# Side-chain requirements of a nanobody directed at the FKBP-type domain of trigger factor

A protein surface that mixes aromatic side chains with exposed backbone sets a binder two chemical tasks: covering the nonpolar groups, and replacing the hydrogen bonds that peptide groups lose when water is displaced. The site examined here, on the FKBP-type PPIase domain of trigger factor from Psychromonas ingrahamii, posed both, with phenylalanine-rich strands bordered by loops. All structures were predicted, and every effect described rests on a computed assessment of the interface rather than on measurement.

Target sequence: DDQVTLDFEGSIDGEVFEGGKAEGFDIVLGSGKMIPGFEAGIVGHAAGSEFTIDVNFPEDYHAEQLKGKAVQFAIKLTKVEEQILP

Starting nanobody: QVQLVESGGALVQPGGSLRLSCAASGFRDTFSDWRWYRQAPGKEREWVAGIEALGGRTSYEDSVKGRFTISRDDARNTVYLQMNSLKPEDTAVYYCAKLNLLRRDDEPNYWGQGTQVTVSS

Computed backbone of the complex, before any changes:
């Protein structure tokens, strides 16, 4: 399970939405803590790559405006770090 | 490394006002809800107010509605809590928190260290 650092920008139906950006965001791949499809969409990409993933937010998601929404994330994967195992 | 730092806590008389601030550092992230929580001595931490990333919709715990106002300033990476008409029961350590909207659950993934608000004669 690798830790990655990425920038992302979300859009819905081709429109970038306010509040949908992050820079330098860290996540641990395989943690299971992210919305379905987000972690899987990053697997296999190399540091320095830019790509887009499509993610469907759950119908019962806690943020009202994202419930059941299909969101496209433009990703710039800036860093991949292997997790240290004891 | 994201850090949240609250400020503005003070001793104030009943009926007084305070404005709390919470600034985030370490990275930029506009895809997060902000929330305020508080914890009184001997009690569990409780949610006080929230402001959504998308649309800026605000929400409040019933006992603070009409007295507290949450707002956010994304350019300064800061959230605020304006507290008016303070009561002794508002005495608590106040914590800000962020919840990134890529998470499945509704648990904040960043927390501040807290600021003490004391409402006393």
């Amino acid at each position: 399970d690798d830790q990655v650092t990425l920038d992302f920008e979300g859009s819905i139906d081709g429109e970038v939405f306010e509040g949908g950006k992050a820079e330098g965001f860290d996540i641990v791949l395989g943690s299971g803590k992210m919305i379905p499809g987000f972690e899987a969409g990053i697997v296999g990409h190399a540091a320095g790559s830019e790509f887009t993933i499509d993610v469907n937010f759950p119908e019962d998601y806690h943020a009202e405006q994202l419930k059941g929404k299909a969101v496209q994330f433009a990703i710039k994967l800036t860093k991949v770090e292997e997790q240290i195992l004891p | 490394q994201v850090q949240l730092v609250e400020s503005g806590g003070a001793l104030v008389q009943p009926g007084g006002s305070l404005r709390l601030s919470c600034a985030a550092s370490g990275f930029r992230d506009t895809f997060s809800d902000w929330r305020w929580y508080r914890q009184a001595p001997g009690k569990e931490r409780e949610w006080v107010a929230g402001i959504e990333a998308l649309g800026g919709r605000t929400s409040y715990e019933d006992s603070v509605k009409g007295r507290f106002t949450i707002s956010r300033d994304d350019a300064r990476n800061t959230v605020y809590l304006q507290m008016n008409s303070l009561k002794p029961e508002d005495t608590a350590v106040y914590y800000c928190a962020k919840l990134n909207l890529l998470r499945r659950d509704d648990e904040p993934n960043y927390w501040g260290q807290g600021t003490q608000v004391t409402v006393s004669s």

Residues are numbered sequentially along each chain, not by an antibody scheme. In the starting model, the binder's CDR1 ran along target Gly19 to Glu23, CDR2 lay against target Gln65 and Leu66, and CDR3 met the target loops around Ile35 and Tyr61. Each variant was compared with its parent, the best design up to that point.

## 1. Arg103→His/Arg104→Asn

When Arg103→His/Arg104→Asn was introduced, predicted binding held steady. In CDR3, His103 kept the backbone hydrogen bond to target Tyr61 and added contact with target Met34. Asn104 retained the backbone pairing with target Lys33 and contact with Ile35, but gave up Gly32, Met34 and Pro36. The starting design remained the parent.

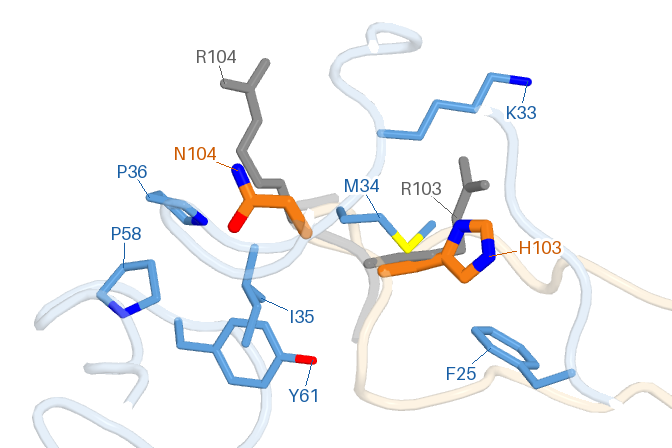
Arg103→His/Arg104→Asn is shown with old side chains in gray, new ones in orange, and target residues, including Lys33, Met34 and Tyr61, in blue. These views use one predicted model apiece and draw its polar contacts as dashes; the description keeps to bonds found in a majority of the models.

## 2. Arg104→Asn

The Arg104→Asn variant was expected to bind about as well as the parent, and was not retained. Alone, the swap again shed contacts with target Gly32, Met34 and Pro36 while preserving the main-chain bond to Lys33. The long arginine side chain therefore seemed to contribute little.

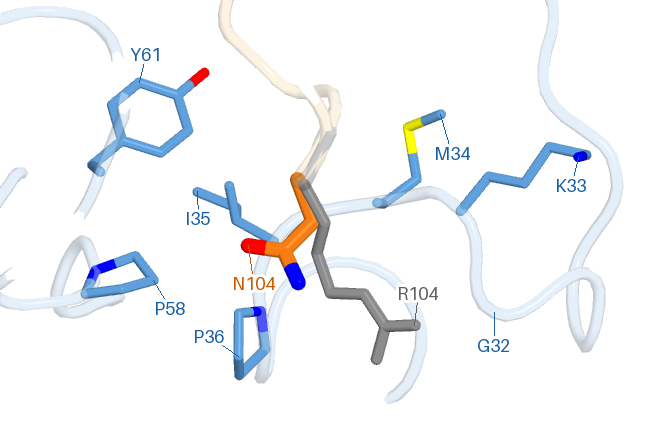
Arg104→Asn is shown beside target Gly32, Lys33, Met34, Ile35 and Pro36.

## 3. Thr30→Ser

The Thr30→Ser variant showed modelled binding on par with the parent, which stayed in place. Like threonine, serine at this CDR1 position rested on target Gly19 and hydrogen-bonded to the backbone of Lys21. The threonine methyl group was apparently dispensable.

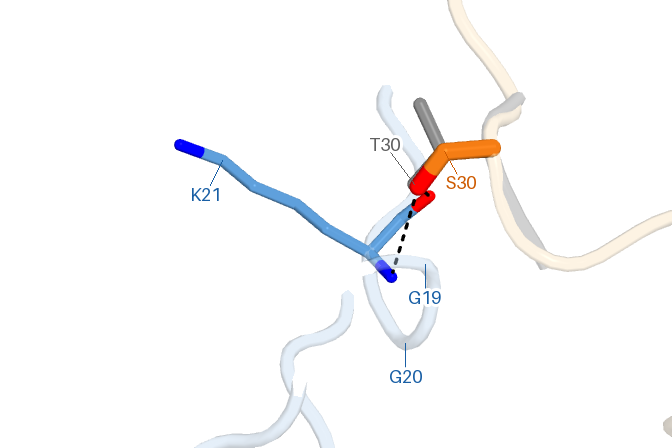
Thr30→Ser is shown with target Gly19, Gly20 and Lys21.

## 4. Arg103→Tyr

For Arg103→Tyr, the computed binding outlook was favorable. Arginine had offered only a backbone hydrogen bond to target Tyr61. Tyrosine kept it and also lay against target Lys33 and Met34, while binder Leu102 gained contact with that methionine. The ring plausibly suited the nonpolar parts of these side chains, and removing a positive charge near the lysine may have helped. This variant became the parent.

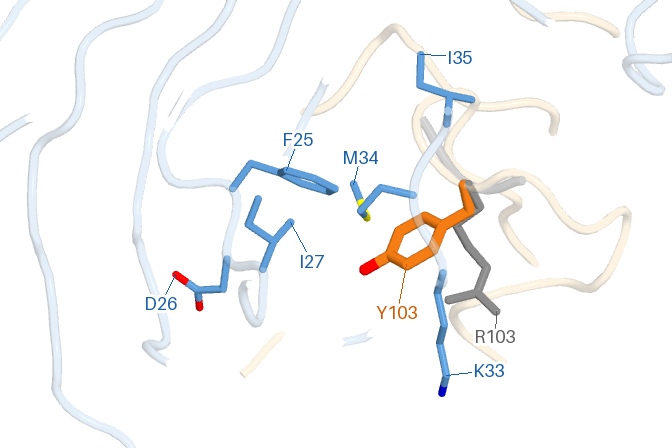
Arg103→Tyr is shown near target Phe25, Lys33 and Met34.

## 5. Arg104→Ile

Introducing Arg104→Ile left predicted binding essentially unchanged. In the new parent, Arg104 touched target Pro58 and formed a salt bridge with Asp60. Isoleucine exchanged these for packing against target Lys33, Met34 and Ile35, with the backbone bond to Lys33 intact. This again suggested that the main chain mattered most here, and the swap was not kept.

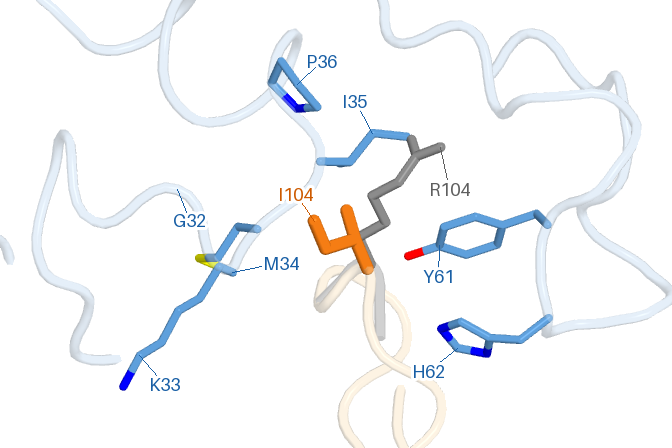
Arg104→Ile is shown with target Lys33, Met34 and Ile35.

## 6. Phe31→Arg

The Phe31→Arg variant was expected to bind far less tightly than the parent, and was discarded. Binder Phe31 had occupied a pocket lined by target Phe8, Phe17, Phe57, Leu66 and Phe73. The variant could not be placed reliably on the target, so its contacts were unknown, but the cost of burying a charge among nonpolar groups offered a likely explanation.

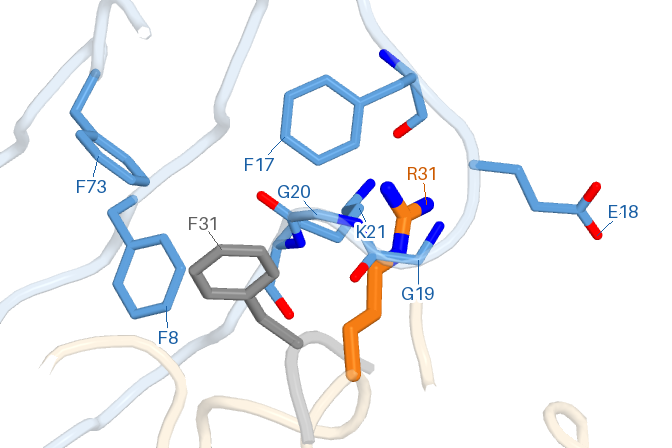
Phe31→Arg is laid onto the parent's pose, among target Phe8, Phe17 and Phe73.

## 7. Tyr103→Trp/Arg104→Asn

The Tyr103→Trp/Arg104→Asn variant showed weaker modelled binding and was set aside. Tryptophan still covered target Lys33 and Met34, but Asn104 lacked the contacts with target Pro58 and Asp60. Elsewhere, binder Phe31 lost target Phe57, and binder Leu102 lost target Phe25. Since Arg104→Asn had been neutral earlier, the bulkier indole may have disturbed the fit, although it was never tested alone.

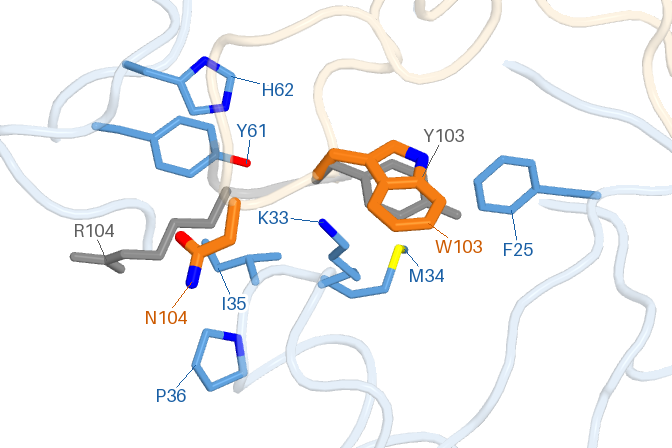
Tyr103→Trp/Arg104→Asn is shown with target Lys33, Met34, Tyr61 and His62.

## 8. Phe31→Thr/Asp105→Glu

The predicted binding outlook for Phe31→Thr/Asp105→Glu was unfavorable. Threonine still touched target Phe8 but no longer reached Phe17, Phe57, Leu66 or Phe73, although binder Leu101 picked up part of that surface. Glu105 lost the backbone hydrogen bond to target His62. An underfilled pocket was a plausible cause, but the two swaps could not be separated, and neither was kept.

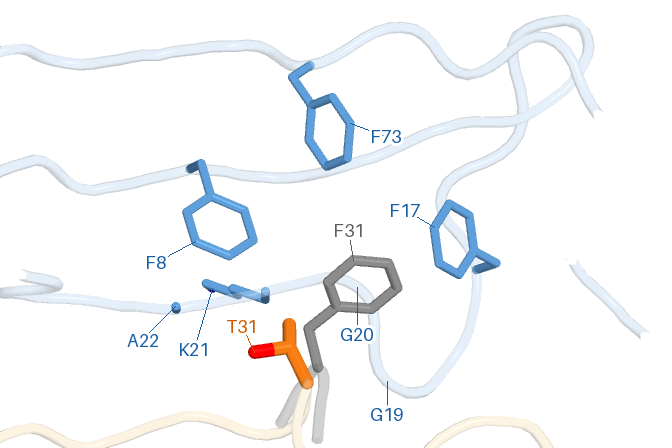
Phe31→Thr is shown among target Phe8, Phe17, Gly20 and Phe73.

## 9. Thr30→Gln

When Thr30→Gln was introduced, the prediction was tighter binding. Glutamine gave up threonine's side-chain hydrogen bond to the backbone of target Lys21, but kept the main-chain pairing and now packed against Lys21 as well as Gly19. Its greater reach probably supplied contact that neither threonine nor serine could make. Gln30 joined Tyr103 in the parent.

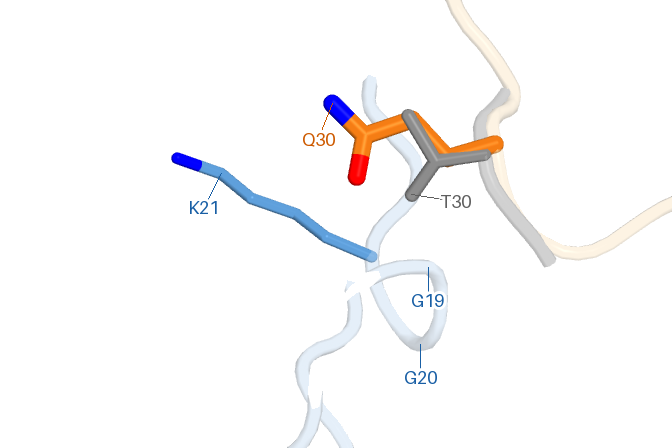
Thr30→Gln is shown alongside target Gly19, Gly20 and Lys21.

## 10. Gln30→Ser/Leu99→Thr

The Gln30→Ser/Leu99→Thr variant was expected to bind less tightly than the parent, and was dropped. Serine restored the side-chain hydrogen bond to target Lys21 but lost the packing against it, while Thr99 did not maintain leucine's contact with target His62. Because serine had earlier matched threonine, undoing the glutamine gain may have been enough to explain the result.

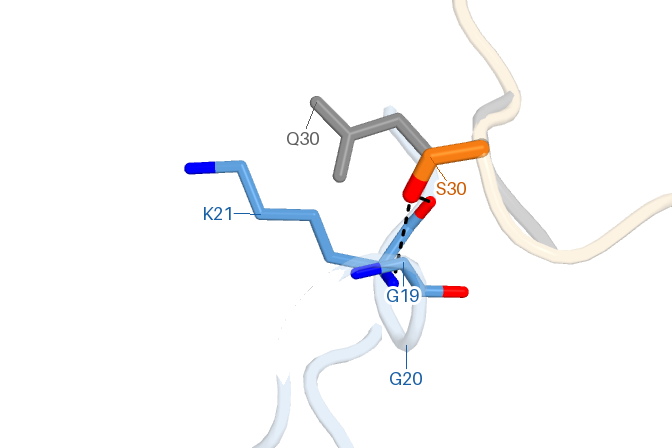
Gln30→Ser is shown with target Gly19, Gly20 and Lys21.

## 11. Arg28→Gly/Gly55→Gln

The Arg28→Gly/Gly55→Gln variant showed weaker computed binding and was not carried forward. Gly28 preserved the backbone pairing with target Glu23 but lost arginine's salt bridge to it. In CDR2, position 55 only grazed target Gln65 before and after. The missing charge pair or a more flexible CDR1 could have been responsible, though neither swap was isolated.

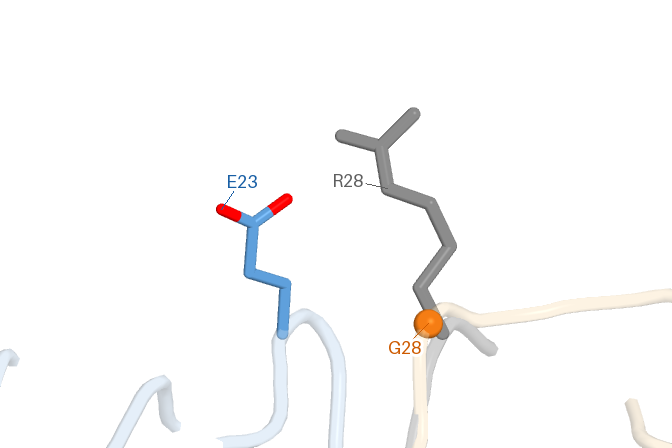
Arg28→Gly is shown beside target Glu23.

## 12. Asp29→Glu

For Asp29→Glu, the modelled binding outlook was negative, and the parent stood. Glutamate kept the contact with target Ala22 and extended to Phe25, but binder Gln30 lost its packing against target Lys21. With the charge unchanged, the extra length seemed to have unsettled the neighboring part of CDR1.

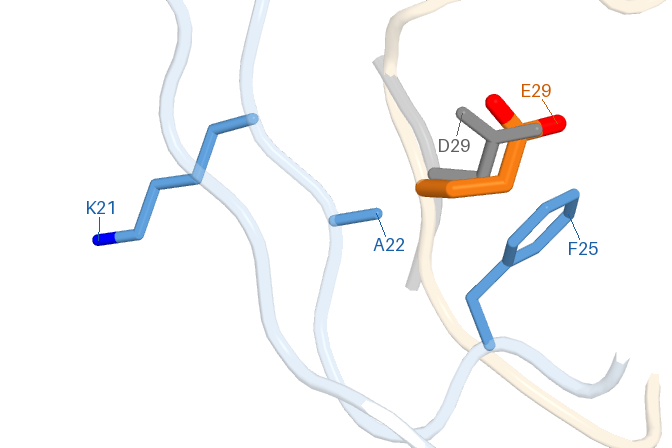
Asp29→Glu is shown with target Lys21, Ala22 and Phe25.

## 13. Leu99→His/Tyr110→Arg

Introducing Leu99→His/Tyr110→Arg tightened predicted binding, and both swaps entered the parent. Their direct contacts did not explain the gain. His99 merely brushed target His62, against which leucine had packed, and Arg110, like the tyrosine before it, scarcely reached target Asp26. However, binder Tyr103 gained target Phe25, and binder Arg104 gained a hydrogen bond to target Gly32 and packing against Lys33. CDR3 may thus have settled differently, though neither swap could be credited individually.

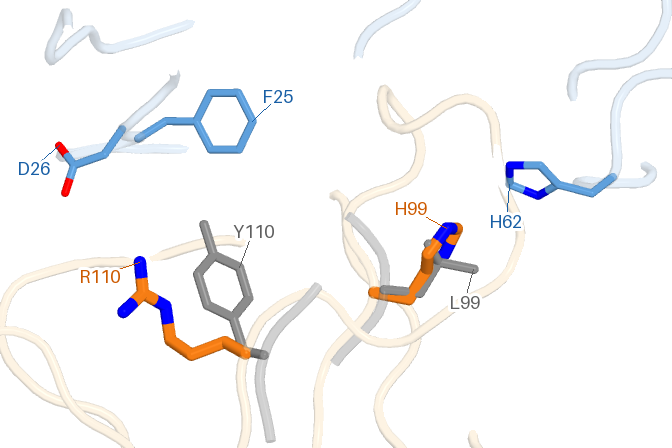
Leu99→His/Tyr110→Arg is shown with target Phe25, Asp26 and His62.

## 14. Asp29→Phe

The Asp29→Phe variant was expected to bind much less tightly than the parent, and was rejected. Like glutamate, phenylalanine touched target Phe25 in addition to Ala22, while binder Gln30 lost its packing against target Lys21. New contacts elsewhere with target Gln65 did not compensate. Together, the two results suggested that this position needed a short side chain.

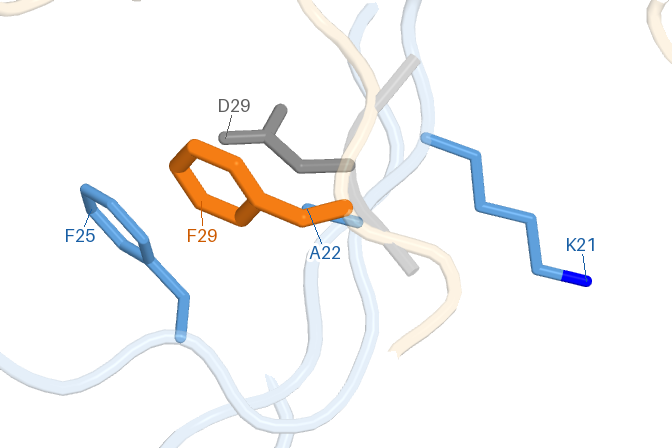
Asp29→Phe is shown near target Lys21, Ala22 and Phe25.

## 15. Asp106→Leu

The Asp106→Leu variant showed predicted binding comparable to the parent's, and was not adopted. Either side chain rested against target His62, implying that this contact did not depend on charge. Binder Leu101 gained target Ala63, while binder Tyr103 lost target Phe25.

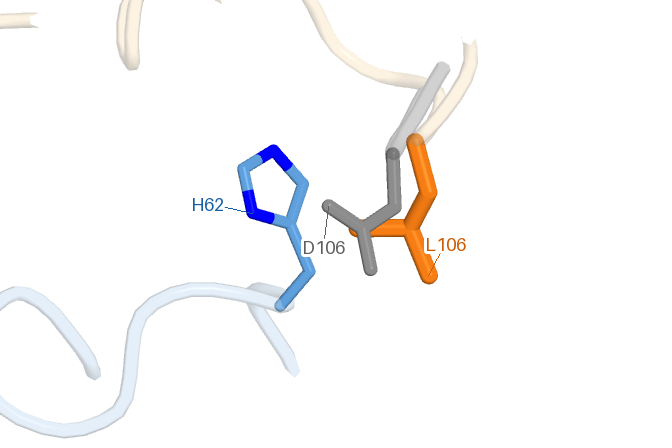
Asp106→Leu is shown beside target His62.

## 16. Phe31→Ser

The computed binding outlook for Phe31→Ser was unfavorable, so phenylalanine stayed. Serine touched target Phe8 and Gly20 but fell short of Phe17, Phe57, Leu66 and Phe73, and the binder's adjacent Asp29 and Gln30 also lost packing. Binder Leu101 reached target Phe57 and Phe73 without making up the loss. This single swap supported the inference that the ring both filled the pocket and steadied CDR1.

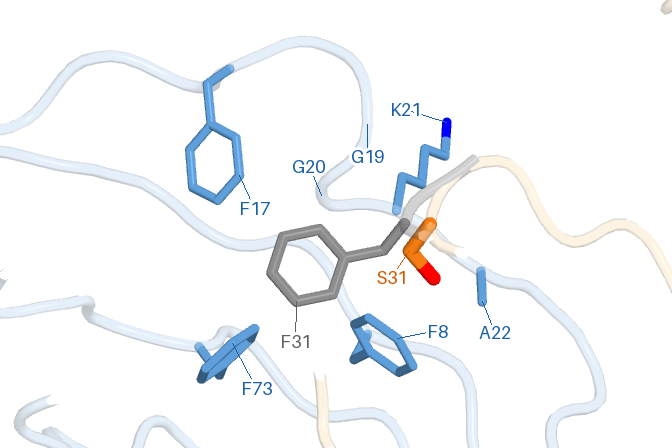
Phe31→Ser is shown among target Phe8, Phe17, Gly20 and Phe73.

## 17. Leu101→Lys/Tyr103→Phe

When Leu101→Lys/Tyr103→Phe was introduced, modelled binding loosened, and the parent was retained. Local contacts gave no clear reason: Phe103 reproduced those of tyrosine, and Lys101 kept target Tyr61 and Leu66 while adding Ala63. Farther away, binder Gln30 lost its packing against target Lys21. A charge beside the nonpolar pocket or the missing tyrosine hydroxyl might have contributed.

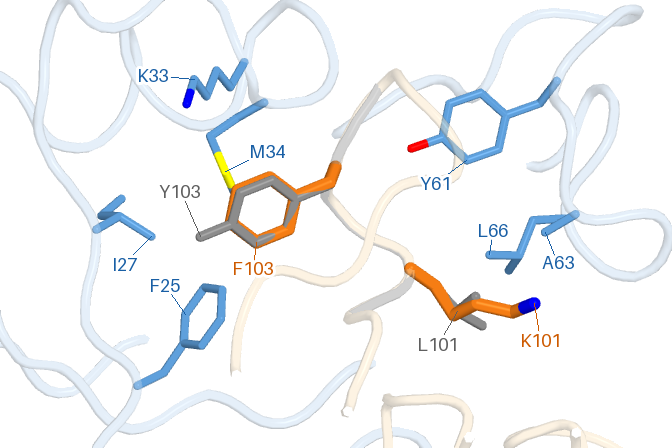
Leu101→Lys/Tyr103→Phe is shown with target Phe25, Met34, Tyr61, Ala63 and Leu66.

## 18. Gly55→Arg

The Gly55→Arg variant was expected to bind about as well as the parent, and did not replace it. Arginine packed against target Gln65, which glycine had hardly touched, but binder Leu54 lost its backbone hydrogen bond to the same residue. The two changes may have cancelled.

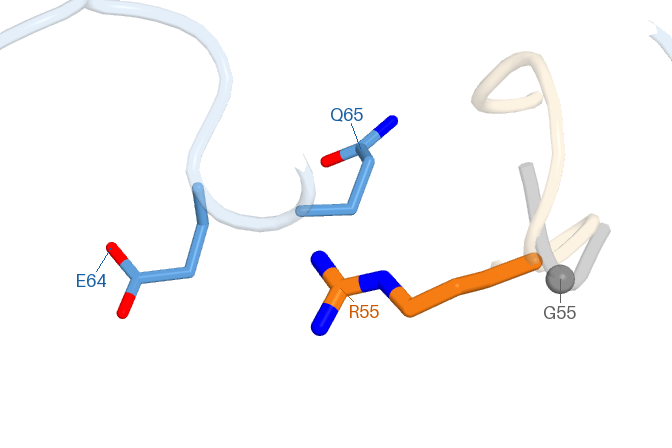
Gly55→Arg is shown beside target Glu64 and Gln65.

## The resulting design and the preferences of the site

The best design was variant 13, which carried Thr30→Gln/Leu99→His/Arg103→Tyr/Tyr110→Arg. Its interface was modelled with confidence, and its predicted binding was far better than that of the starting nanobody.

Final sequence: QVQLVESGGALVQPGGSLRLSCAASGFRDQFSDWRWYRQAPGKEREWVAGIEALGGRTSYEDSVKGRFTISRDDARNTVYLQMNSLKPEDTAVYYCAKHNLLYRDDEPNRWGQGTQVTVSS

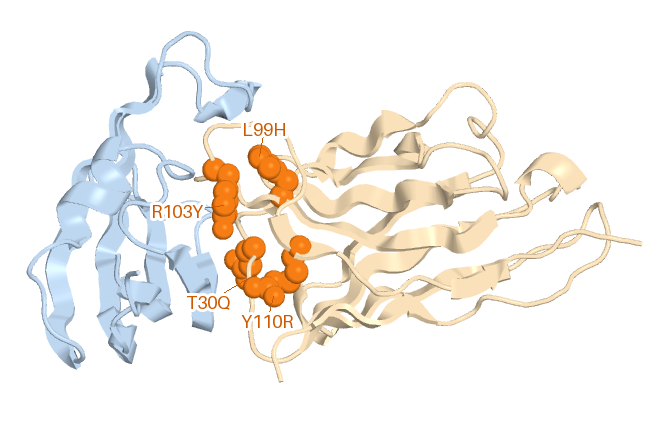
The whole final complex is shown with the target in pale blue, the binder in pale orange, and side chains that differ from the start as orange spheres.

The predictions favored a nonpolar core bordered by backbone hydrogen bonds. Binder Phe31 filled the aromatic pocket, accompanied by Leu54, Leu101 and Leu102, although none of these leucines was varied alone. Around this core, the models preferred tyrosine at binder position 103, against target Lys33 and Met34, and glutamine at position 30, along target Lys21. Binder His99 and Arg110 were favored as a pair, for uncertain reasons. Binder positions 55, 104 and 106 tolerated quite different side chains, with 104 apparently acting through its backbone.

The predictions argued against small or charged residues at binder position 31 and against enlarging Asp29. On the weaker evidence of paired swaps, they also discouraged removing Arg28, placing lysine at 101, or exchanging Tyr103 for another large aromatic residue. Added contact alone did not ensure better predicted binding, particularly when it came at the expense of existing CDR1 packing.